# Fitting a helical minibinder to a CheW-like domain

The binder covered a largely hydrophobic surface on a CheW-like domain-containing protein from Methylobacterium tarhaniae. Short strands formed the middle of this patch, flanked by proline-rich loops and helix ends with exposed backbone. Two helices of the 69-residue minibinder lay across it.

Target: MGAPPPPRPPPRGAAGGGGASRSLLVCRAGAETVGLPLEGVAEVFRFRPCTPVPGAPAALVGLTGRGGILVSVVDLATALGTAPAPPAGADGQGPGHVVVLRRDGPRIGLRVERVLAVAEAAVETSAEGLGRRAVAGYARAAAQGVDEPGFAVIDLASLLAPLLAAGRPGPA

Starting design: EEEEEEELARRLIIIYKMLKKTLRKAFREFREEGDDDDDDFDEEIIKQIEEFIELILSIFLYFFRRAAQ

Modelled complex:
């Protein structure tokens, strides 16, 4: 039940030039911090063991259910190819959370190691993130006493599209 | 190469059957309080189960092929 203490809110810079602030759910995915656009999040709940899919790659954690709704759970760090979470060396070893995405049709949830904060940040488009790693851009999180280069912001549509397309072969 | 795809398809069929059984059981338990649709589900519910299975298999296929690279 322990929640991490909330960080101090970052100072609000001017949201200049076309780059309006966006609300992000800031999460730990493996060893990296990422932001998920909050508008794409339907709900968040604590991770619980899933029903496994036999032979599934590590990214497909399995199935879970909550409140009469079934959710396919994908491990976000593995899906992004980020470094795996370090071993739980300290006490705060919670199993993480499932972030259920808004979409029409069957539910998909992203398992993350931790949910850190809701933050607003301007998102700068990154050439390396466009259409390749499901990264929409980069956002900066101001942290008191800690220099952080910022974090990737996930393009949820780009993350999901290849998952959905893989099972839809063209007409035969 | 075509043998790898046939083996993958065989695995997916096995997974499909397991998921169908599991999801039909889960949907029955969720809907038990509604007290209808005893043995056979409506076509609508069956369609939702099939859509959920298709999603899972699509996710499986994507990551399976990605991991093989």
């Amino acid at each position: 039940m322990g929640a991490p203490p909330p960080p101090r809110p970052p100072p609000r810079g001017a949201a200049g030039g076309g780059g309006a602030s966006r609300s992000l759910l800031v999460c730990r995915a493996g060893a990296e911090t990422v932001g998920l656009p909050l508008e794409g999040v339907a709900e968040v709940f604590r991770f619980r063991p899933c029903t496994p899919v036999p032979g599934a790659p590590a990214a497909l954690v399995g199935l879970t259910g909550r409140g009469g709704i079934l959710v396919s759970v994908v491990d976000l760090a593995t899906a992004l190819g980020t470094a795996p979470a370090p071993p739980a060396g300290a006490d705060g070893q919670g199993p993480g959370h499932v972030v259920v995405l808004r979409r029409d049709g069957p539910r998909i949830g992203l398992r993350v190691e931790r949910v850190l904060a809701v933050a607003e940040a301007a998102v700068e488009t990154s050439a390396e993130g466009l259409g390749r790693r499901a990264v929409a851009g980069y956002a900066r999180a101001a942290a008191q006493g800690v220099d952080e280069p910022g974090f990737a912001v996930i393009d949820l549509a780009s993350l999901l599209a290849p998952l959905l397309a893989a099972g839809r072969p063209g007409p035969a | 190469e075509e043998e790898e795809e046939e083996e993958l398809a065989r695995r997916l069929i096995i997974i499909y059957k397991m998921l169908k059984k599991t999801l039909r059981k889960a949907f029955r338990e969720f809907r038990e309080e509604g007290d209808d649709d005893d043995d056979d589900f409506d076509e609508e519910i069956i369609k939702q189960i099939e859509e959920f299975i298709e999603l899972i298999l699509s996710i499986f296929l994507y990551f399976f092929r990605r991991a093989a690279q």

All structures and binding effects here were computed, not measured. Each variant was made from, and compared with, the best design so far, called the working design.

## Along the binder's second helix

The first variant was S58G/F63L. Binder Ser58 had hydrogen-bonded to the backbone of target Leu163, Leu164 and Gly167, while Phe63 sat among target Pro57, Ala59, Val74, Ala79 and Leu163. Predicted binding strength was far lower than for the working design. No reliable pose emerged. Glycine lacks the hydroxyl and favors helices poorly, and leucine fills less space, so either mutation could have been responsible.

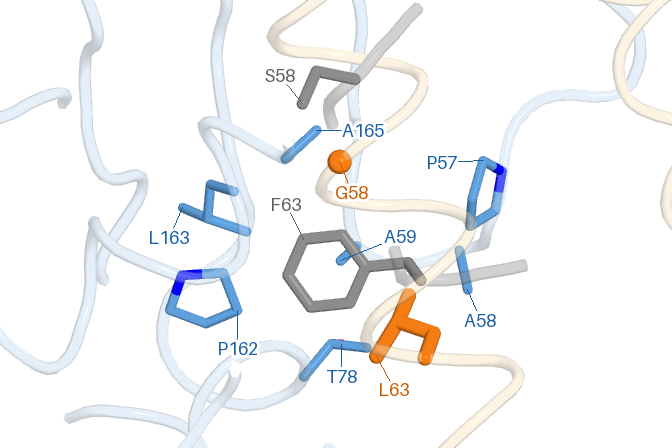
F63L and S58G near target Pro57, Ala59 and Leu163, with old side chains gray, new ones orange and target residues blue. In every panel, a dashed line is a polar contact in that particular model; the description keeps to bonds found in a majority of the models.

E51P/L61F replaced binder Glu51, which rested on target Pro106, and Leu61, which touched target Ala166. With these mutations, the binder was predicted to bind less tightly. Its placement became uncertain. Proline cannot donate a backbone hydrogen bond and may have distorted the helix, though the added bulk at 61 was also a suspect.

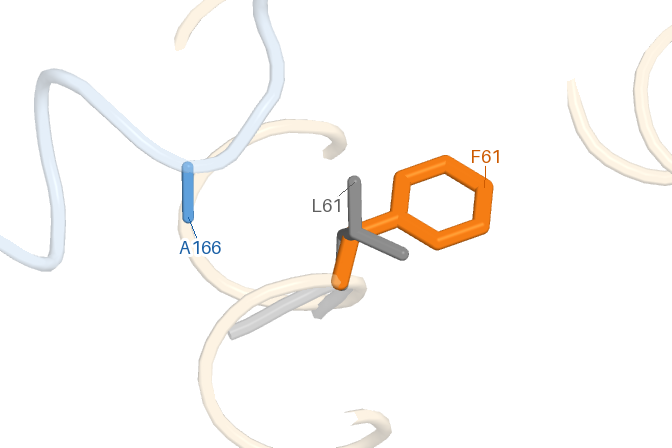
L61F beside target Ala166.

Next came L23F/F63W/R66N. Binder Leu23 had touched target Leu70, Phe63 occupied its hydrophobic patch, and Arg66 bonded to the backbone of target Thr78 and Ala79. Here the mutations sharply lowered predicted binding. With no dependable structure, I could only guess that the larger rings crowded the interface or that asparagine was too short to replace arginine.

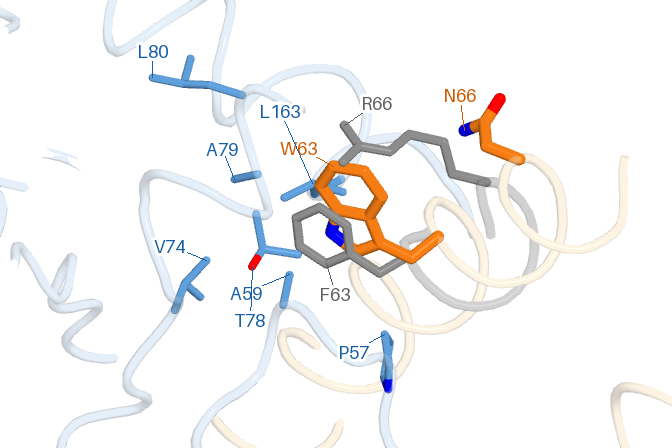
F63W and R66N near target Pro57, Thr78, Ala79 and Leu163.

F27M/L55F altered binder Phe27, on target Leu70, and Leu55, against target Pro106 and Ile108. The pair was worth a look because it severely impaired modelled binding. The binder could not be placed with confidence. Both positions stayed hydrophobic, suggesting a problem of shape in this particular background.

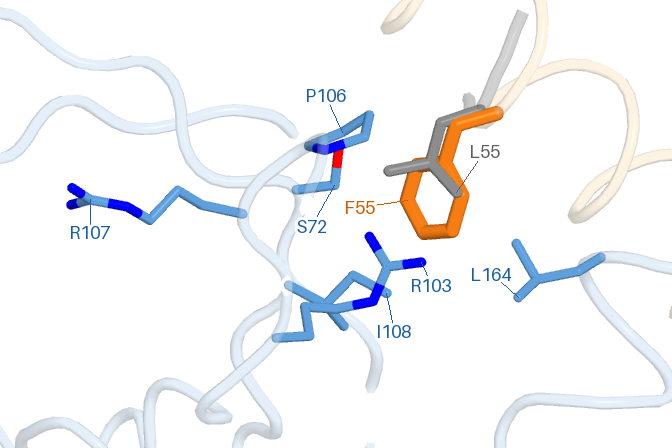
L55F among target Ser72, Pro106, Ile108 and Leu164.

In L55N/L61E/F64K, binder Leu55 was mutated again, along with Leu61 on target Ala166 and Phe64, which only grazed target Pro57. This combination badly hurt predicted binding. Again there was no trustworthy pose. Putting polar or charged groups at three nonpolar positions probably gave up hydrophobic burial. The starting sequence remained the working design.

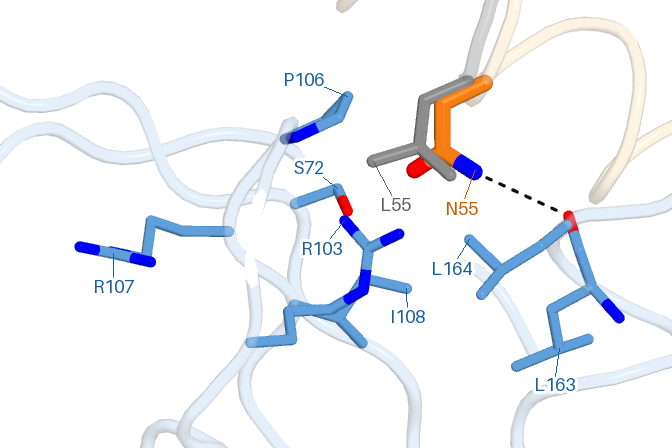
L55N near target Pro106, Ile108 and Leu164.

## The central strands and their rim

Let's take M18I/F52H/L61V. Binder Met18 had touched target Pro54 and Leu61 target Ala166, while Phe52 lay over target Leu63, Leu70, Val71, Ser72 and Pro106. Predicted binding strength was higher, and this became the working design.

His52 kept most of that packing and added hydrogen bonds to target Ser72 and the Leu70 backbone. Ile18 stayed on target Pro54, Val61 also reached target Gly167, and binder Leu23 and Ala26 picked up target Leu63. A flat ring with polar nitrogens plausibly suited the exposed strand, although histidine's contribution was never isolated.

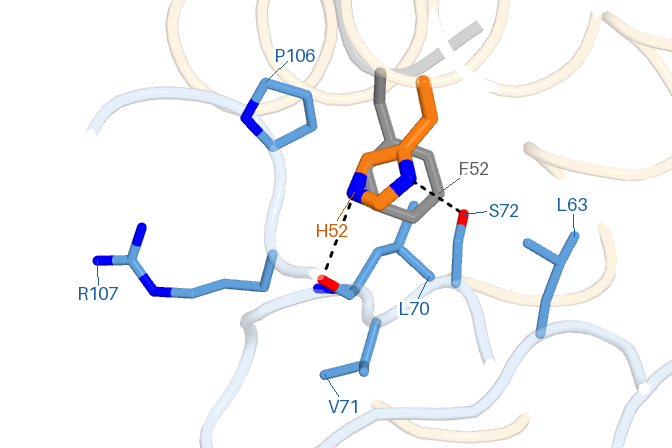
F52H against target Leu70, Val71, Ser72 and Pro106.

E51Q/E54Q neutralized binder Glu51, on target Pro106, and Glu54, which had no stable partner. With both mutations, the binder appeared in the model to bind less tightly. Gln51 kept its contact and Gln54 brushed target Arg168, so packing explained little. Losing negative charge near the target's arginines may have mattered.

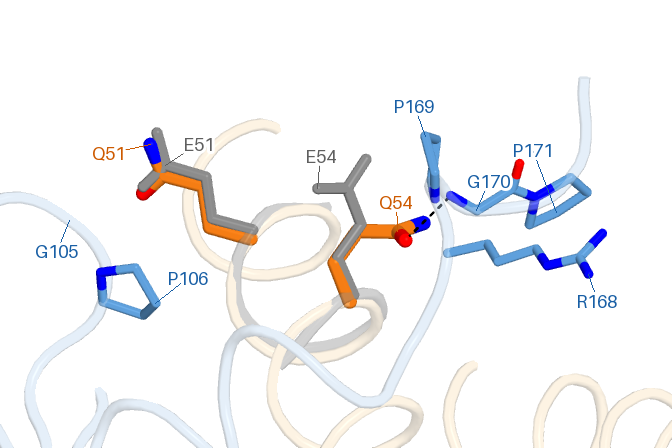
E51Q and E54Q near target Pro106 and Arg168.

E29T/F30N/I56V changed binder Glu29, hydrogen-bonded to target Thr51, Phe30, on target Thr64 and Gly65, and Ile56, on target Leu60. Here the mutations lowered predicted binding. Neither Thr29 nor Asn30 held a lasting contact, Val56 shifted to target Val53, and binder Ala26 lost its partners. The first helix had probably loosened by more than small gains along the second could repay.

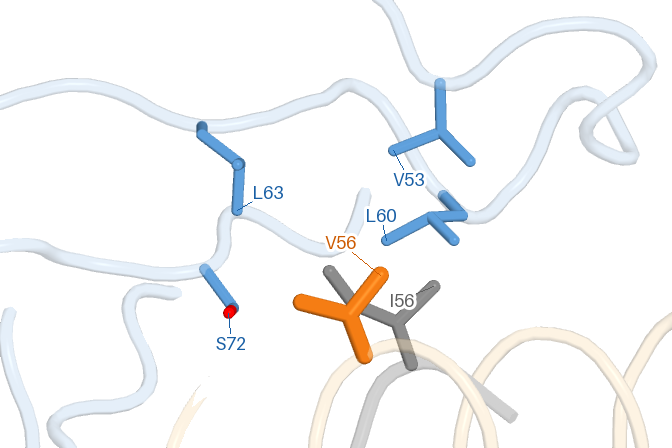
I56V near target Val53, Leu60 and Leu63.

L19M/I56L/R66H involved binder Leu19, lightly touching target Val53, Ile56, on target Leu60, and Arg66, bonded to the backbone of target Thr78 and Ala79. It was notable for greatly impairing predicted binding. No convincing complex formed. Altered branching at 56 or shorter reach at 66 might have contributed, but the causes could not be separated.

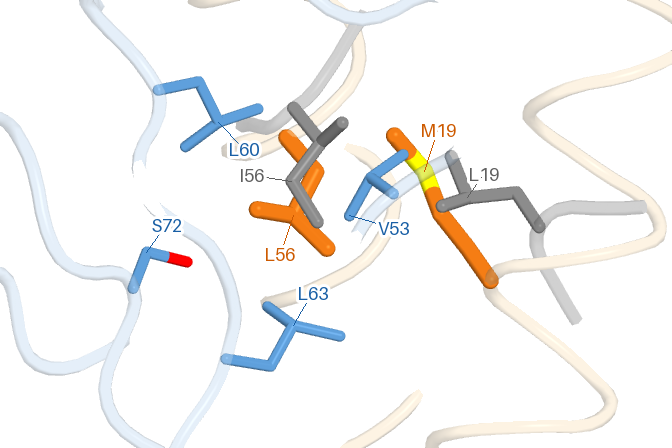
I56L and L19M near target Val53, Leu60 and Leu63.

Consider E32L/H52W/F63I. Binder Glu32 sat in a loop without a regular target partner, His52 bonded to target Leu70 and Ser72, and Phe63 packed around target Pro57 and Leu163. The set hurt computed binding heavily. The pose was unresolved. Tryptophan was probably too large to reproduce histidine's bonding geometry, and isoleucine removed the ring at 63.

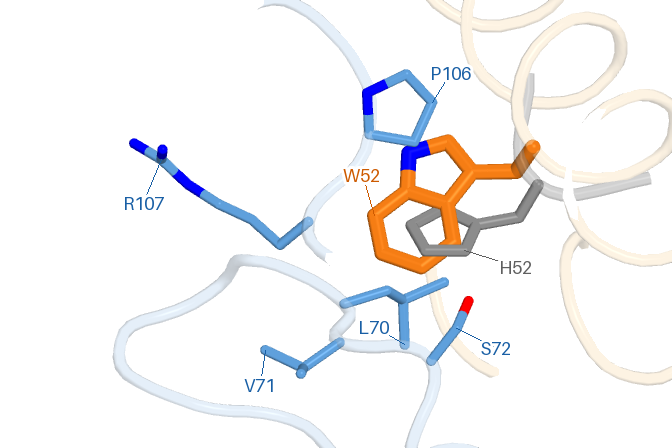
H52W beside target Leu70, Ser72 and Pro106.

Q48H/I56Y/F60L replaced binder Gln48, bonded to the backbone of target Gly68 and Leu70, Ile56, on target Leu60, and Phe60, on target Ala56 and Pro57. Predicted binding strength fell below that of the working design. Tyr56 spread across target Val53, Leu60, Gly62 and Leu63, and Leu60 of the binder kept its predecessor's contacts. However, His48 disengaged and binder Glu29 lost its bond to target Thr51. The extra packing apparently did not offset the missing hydrogen bonds.

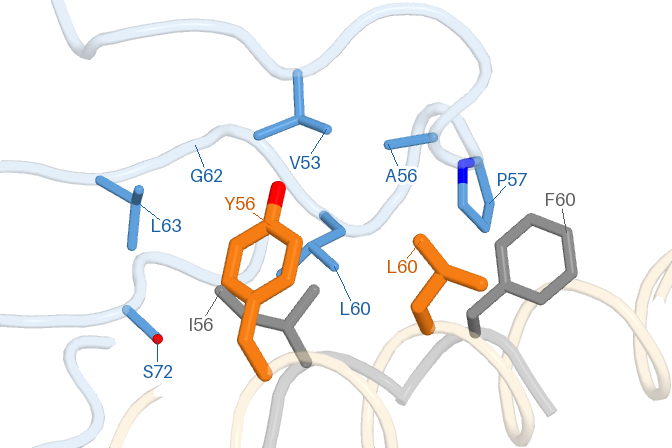
I56Y and F60L among target Val53, Pro57, Leu60 and Leu63.

F27M/F30I swapped two binder rings, Phe27 on target Gly68 and Leu70, and Phe30 on target Thr64 and Gly65. With this pair, the binder was predicted to bind more tightly, making it the new working design.

Met27 retained target Leu70, while Ile30 covered target Thr64, Gly65, Gly68 and Leu70. Binder His52 also reached target Arg107, though Gln48 lost its bond to target Gly68. The smaller hydrophobic side chains may have settled more closely against this glycine-rich turn.

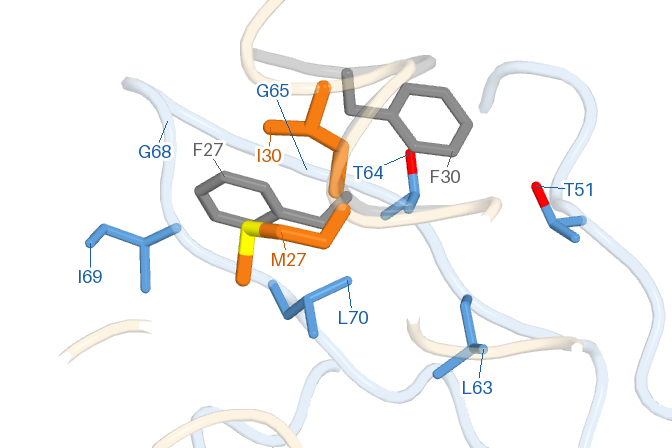
F30I and F27M near target Thr64, Gly65, Gly68 and Leu70.

## The flanking loops and the groove between them

I15L/L57F changed binder Ile15, barely in reach of target Gly55, and Leu57, which had no consistent target contact. Here the mutations kept predicted binding about steady, and they were not retained. Leu15 skimmed target Val53 through Ala56, Phe57 stayed uninvolved, and binder Ser58 and Arg66 lost some backbone bonds. Both mutated sites were probably too peripheral to matter much.

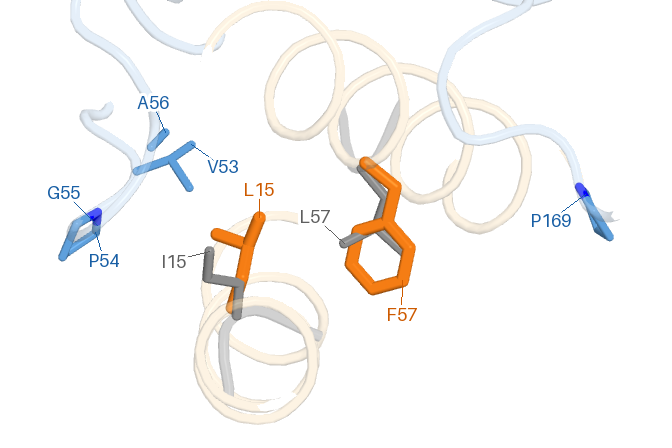
I15L and L57F near target Val53, Pro54, Gly55 and Ala56.

L55F/F63Y altered binder Leu55, on target Pro106 and Ile108, and Phe63, on target Pro57, Ala59, Ala79 and Leu163. It deserved a look because it improved predicted binding, and it became the working design.

Phe55 reached target Ser72, Val74, Ile108 and Leu164, plausibly filling the groove more fully. Tyr63 kept only target Pro57 and Ala59, and binder Arg66 lost its backbone bonds. F27M and L55F, unfavorable together in the starting sequence, now coexisted. Their effect evidently depended on the neighbors, perhaps the smaller residues at 30 and 52.

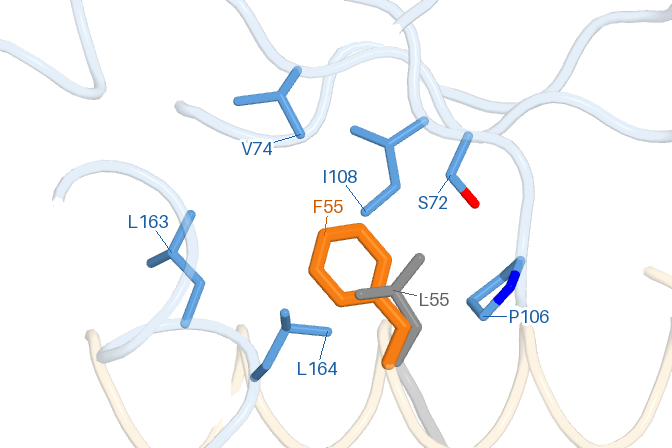
L55F among target Ser72, Val74, Ile108 and Leu164.

Now for L19A/A26E. Binder Leu19 had packed against target Val53, and Ala26 against target Leu63. The pair hurt predicted binding severely. Ala19 made only glancing contacts, while Glu26 bonded to the backbone of target Gly67 and Gly68. Binder Ile18, Leu23 and Met27 all lost their previous partners. Removing a hydrophobic support and putting a long, charged residue in a close-fitting spot likely displaced the first helix.

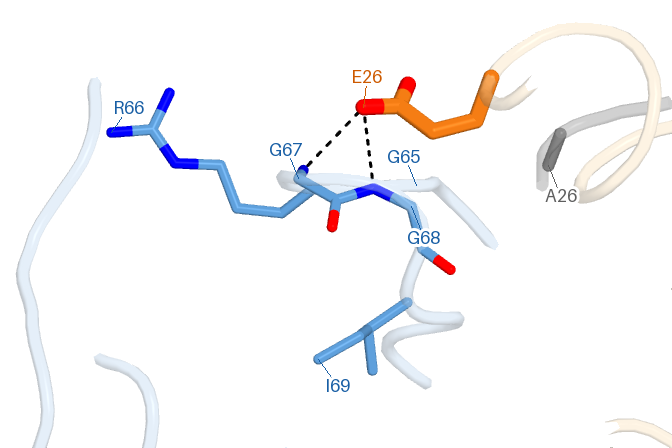
A26E near target Gly65, Arg66, Gly67 and Gly68, with the old binder overlaid on the new pose.

R31K/I53V changed binder Arg31, which just brushed target Gly68, and Ile53, which had no persistent target contact. Predicted binding strength was lower than for the working design. Neither new residue engaged the target, and binder His52 lost its contact with target Arg107. The contacts offered no clear explanation.

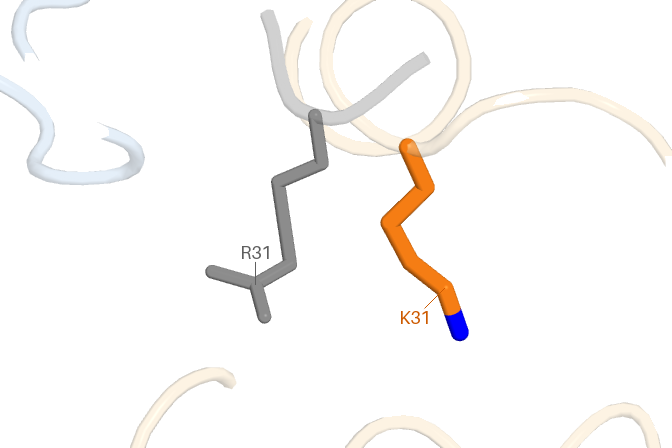
R31K, with the old binder overlaid on the new pose and no target residue close enough to draw.

## The interface as a whole

The best design carried M18I/F27M/F30I/F52H/L55F/L61V/F63Y. It had a confidently modelled interface and far better predicted binding than the start.

Final design: EEEEEEELARRLIIIYKILKKTLRKAMREIREEGDDDDDDFDEEIIKQIEEHIEFILSIFVYYFRRAAQ

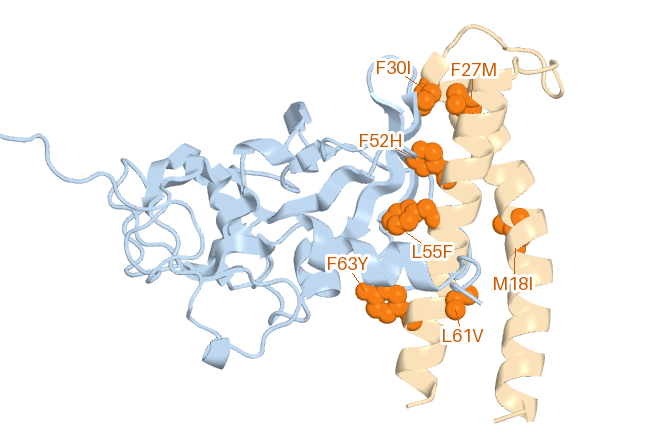
The final complex, with the target pale blue, the binder pale orange and side chains that differ from the start as orange spheres.

The predictions favored a hydrophobic face with a few well-placed polar groups. On the binder's second helix, Gln48 and His52 bonded to the target's Leu70 backbone, His52 also to target Ser72, and Ser58 to the backbone around target Leu163 to Gly167. Phe55 filled the groove by target Val74 and Ile108. Binder Ile56, Ile59, Phe60 and Tyr63 covered the target's Val53 to Leu60 loop, while Val61 and Tyr62 met the helix spanning target Pro162 to Ala166.

On the first helix, the models preferred aliphatic packing: binder Ile18 and Leu19 on target Pro54 and Val53, Leu23 and a small Ala26 on target Leu63, and Met27 and Ile30 on target Leu70.

They argued against proline or glycine within the second helix, polar replacements at binder positions 30 and 55, charge at 26, tryptophan at 52, and neutralizing Glu51 and Glu54 together. At 63, only phenylalanine and tyrosine appeared in retained designs. Because every variant combined mutations, these preferences are best treated as predictions about combinations.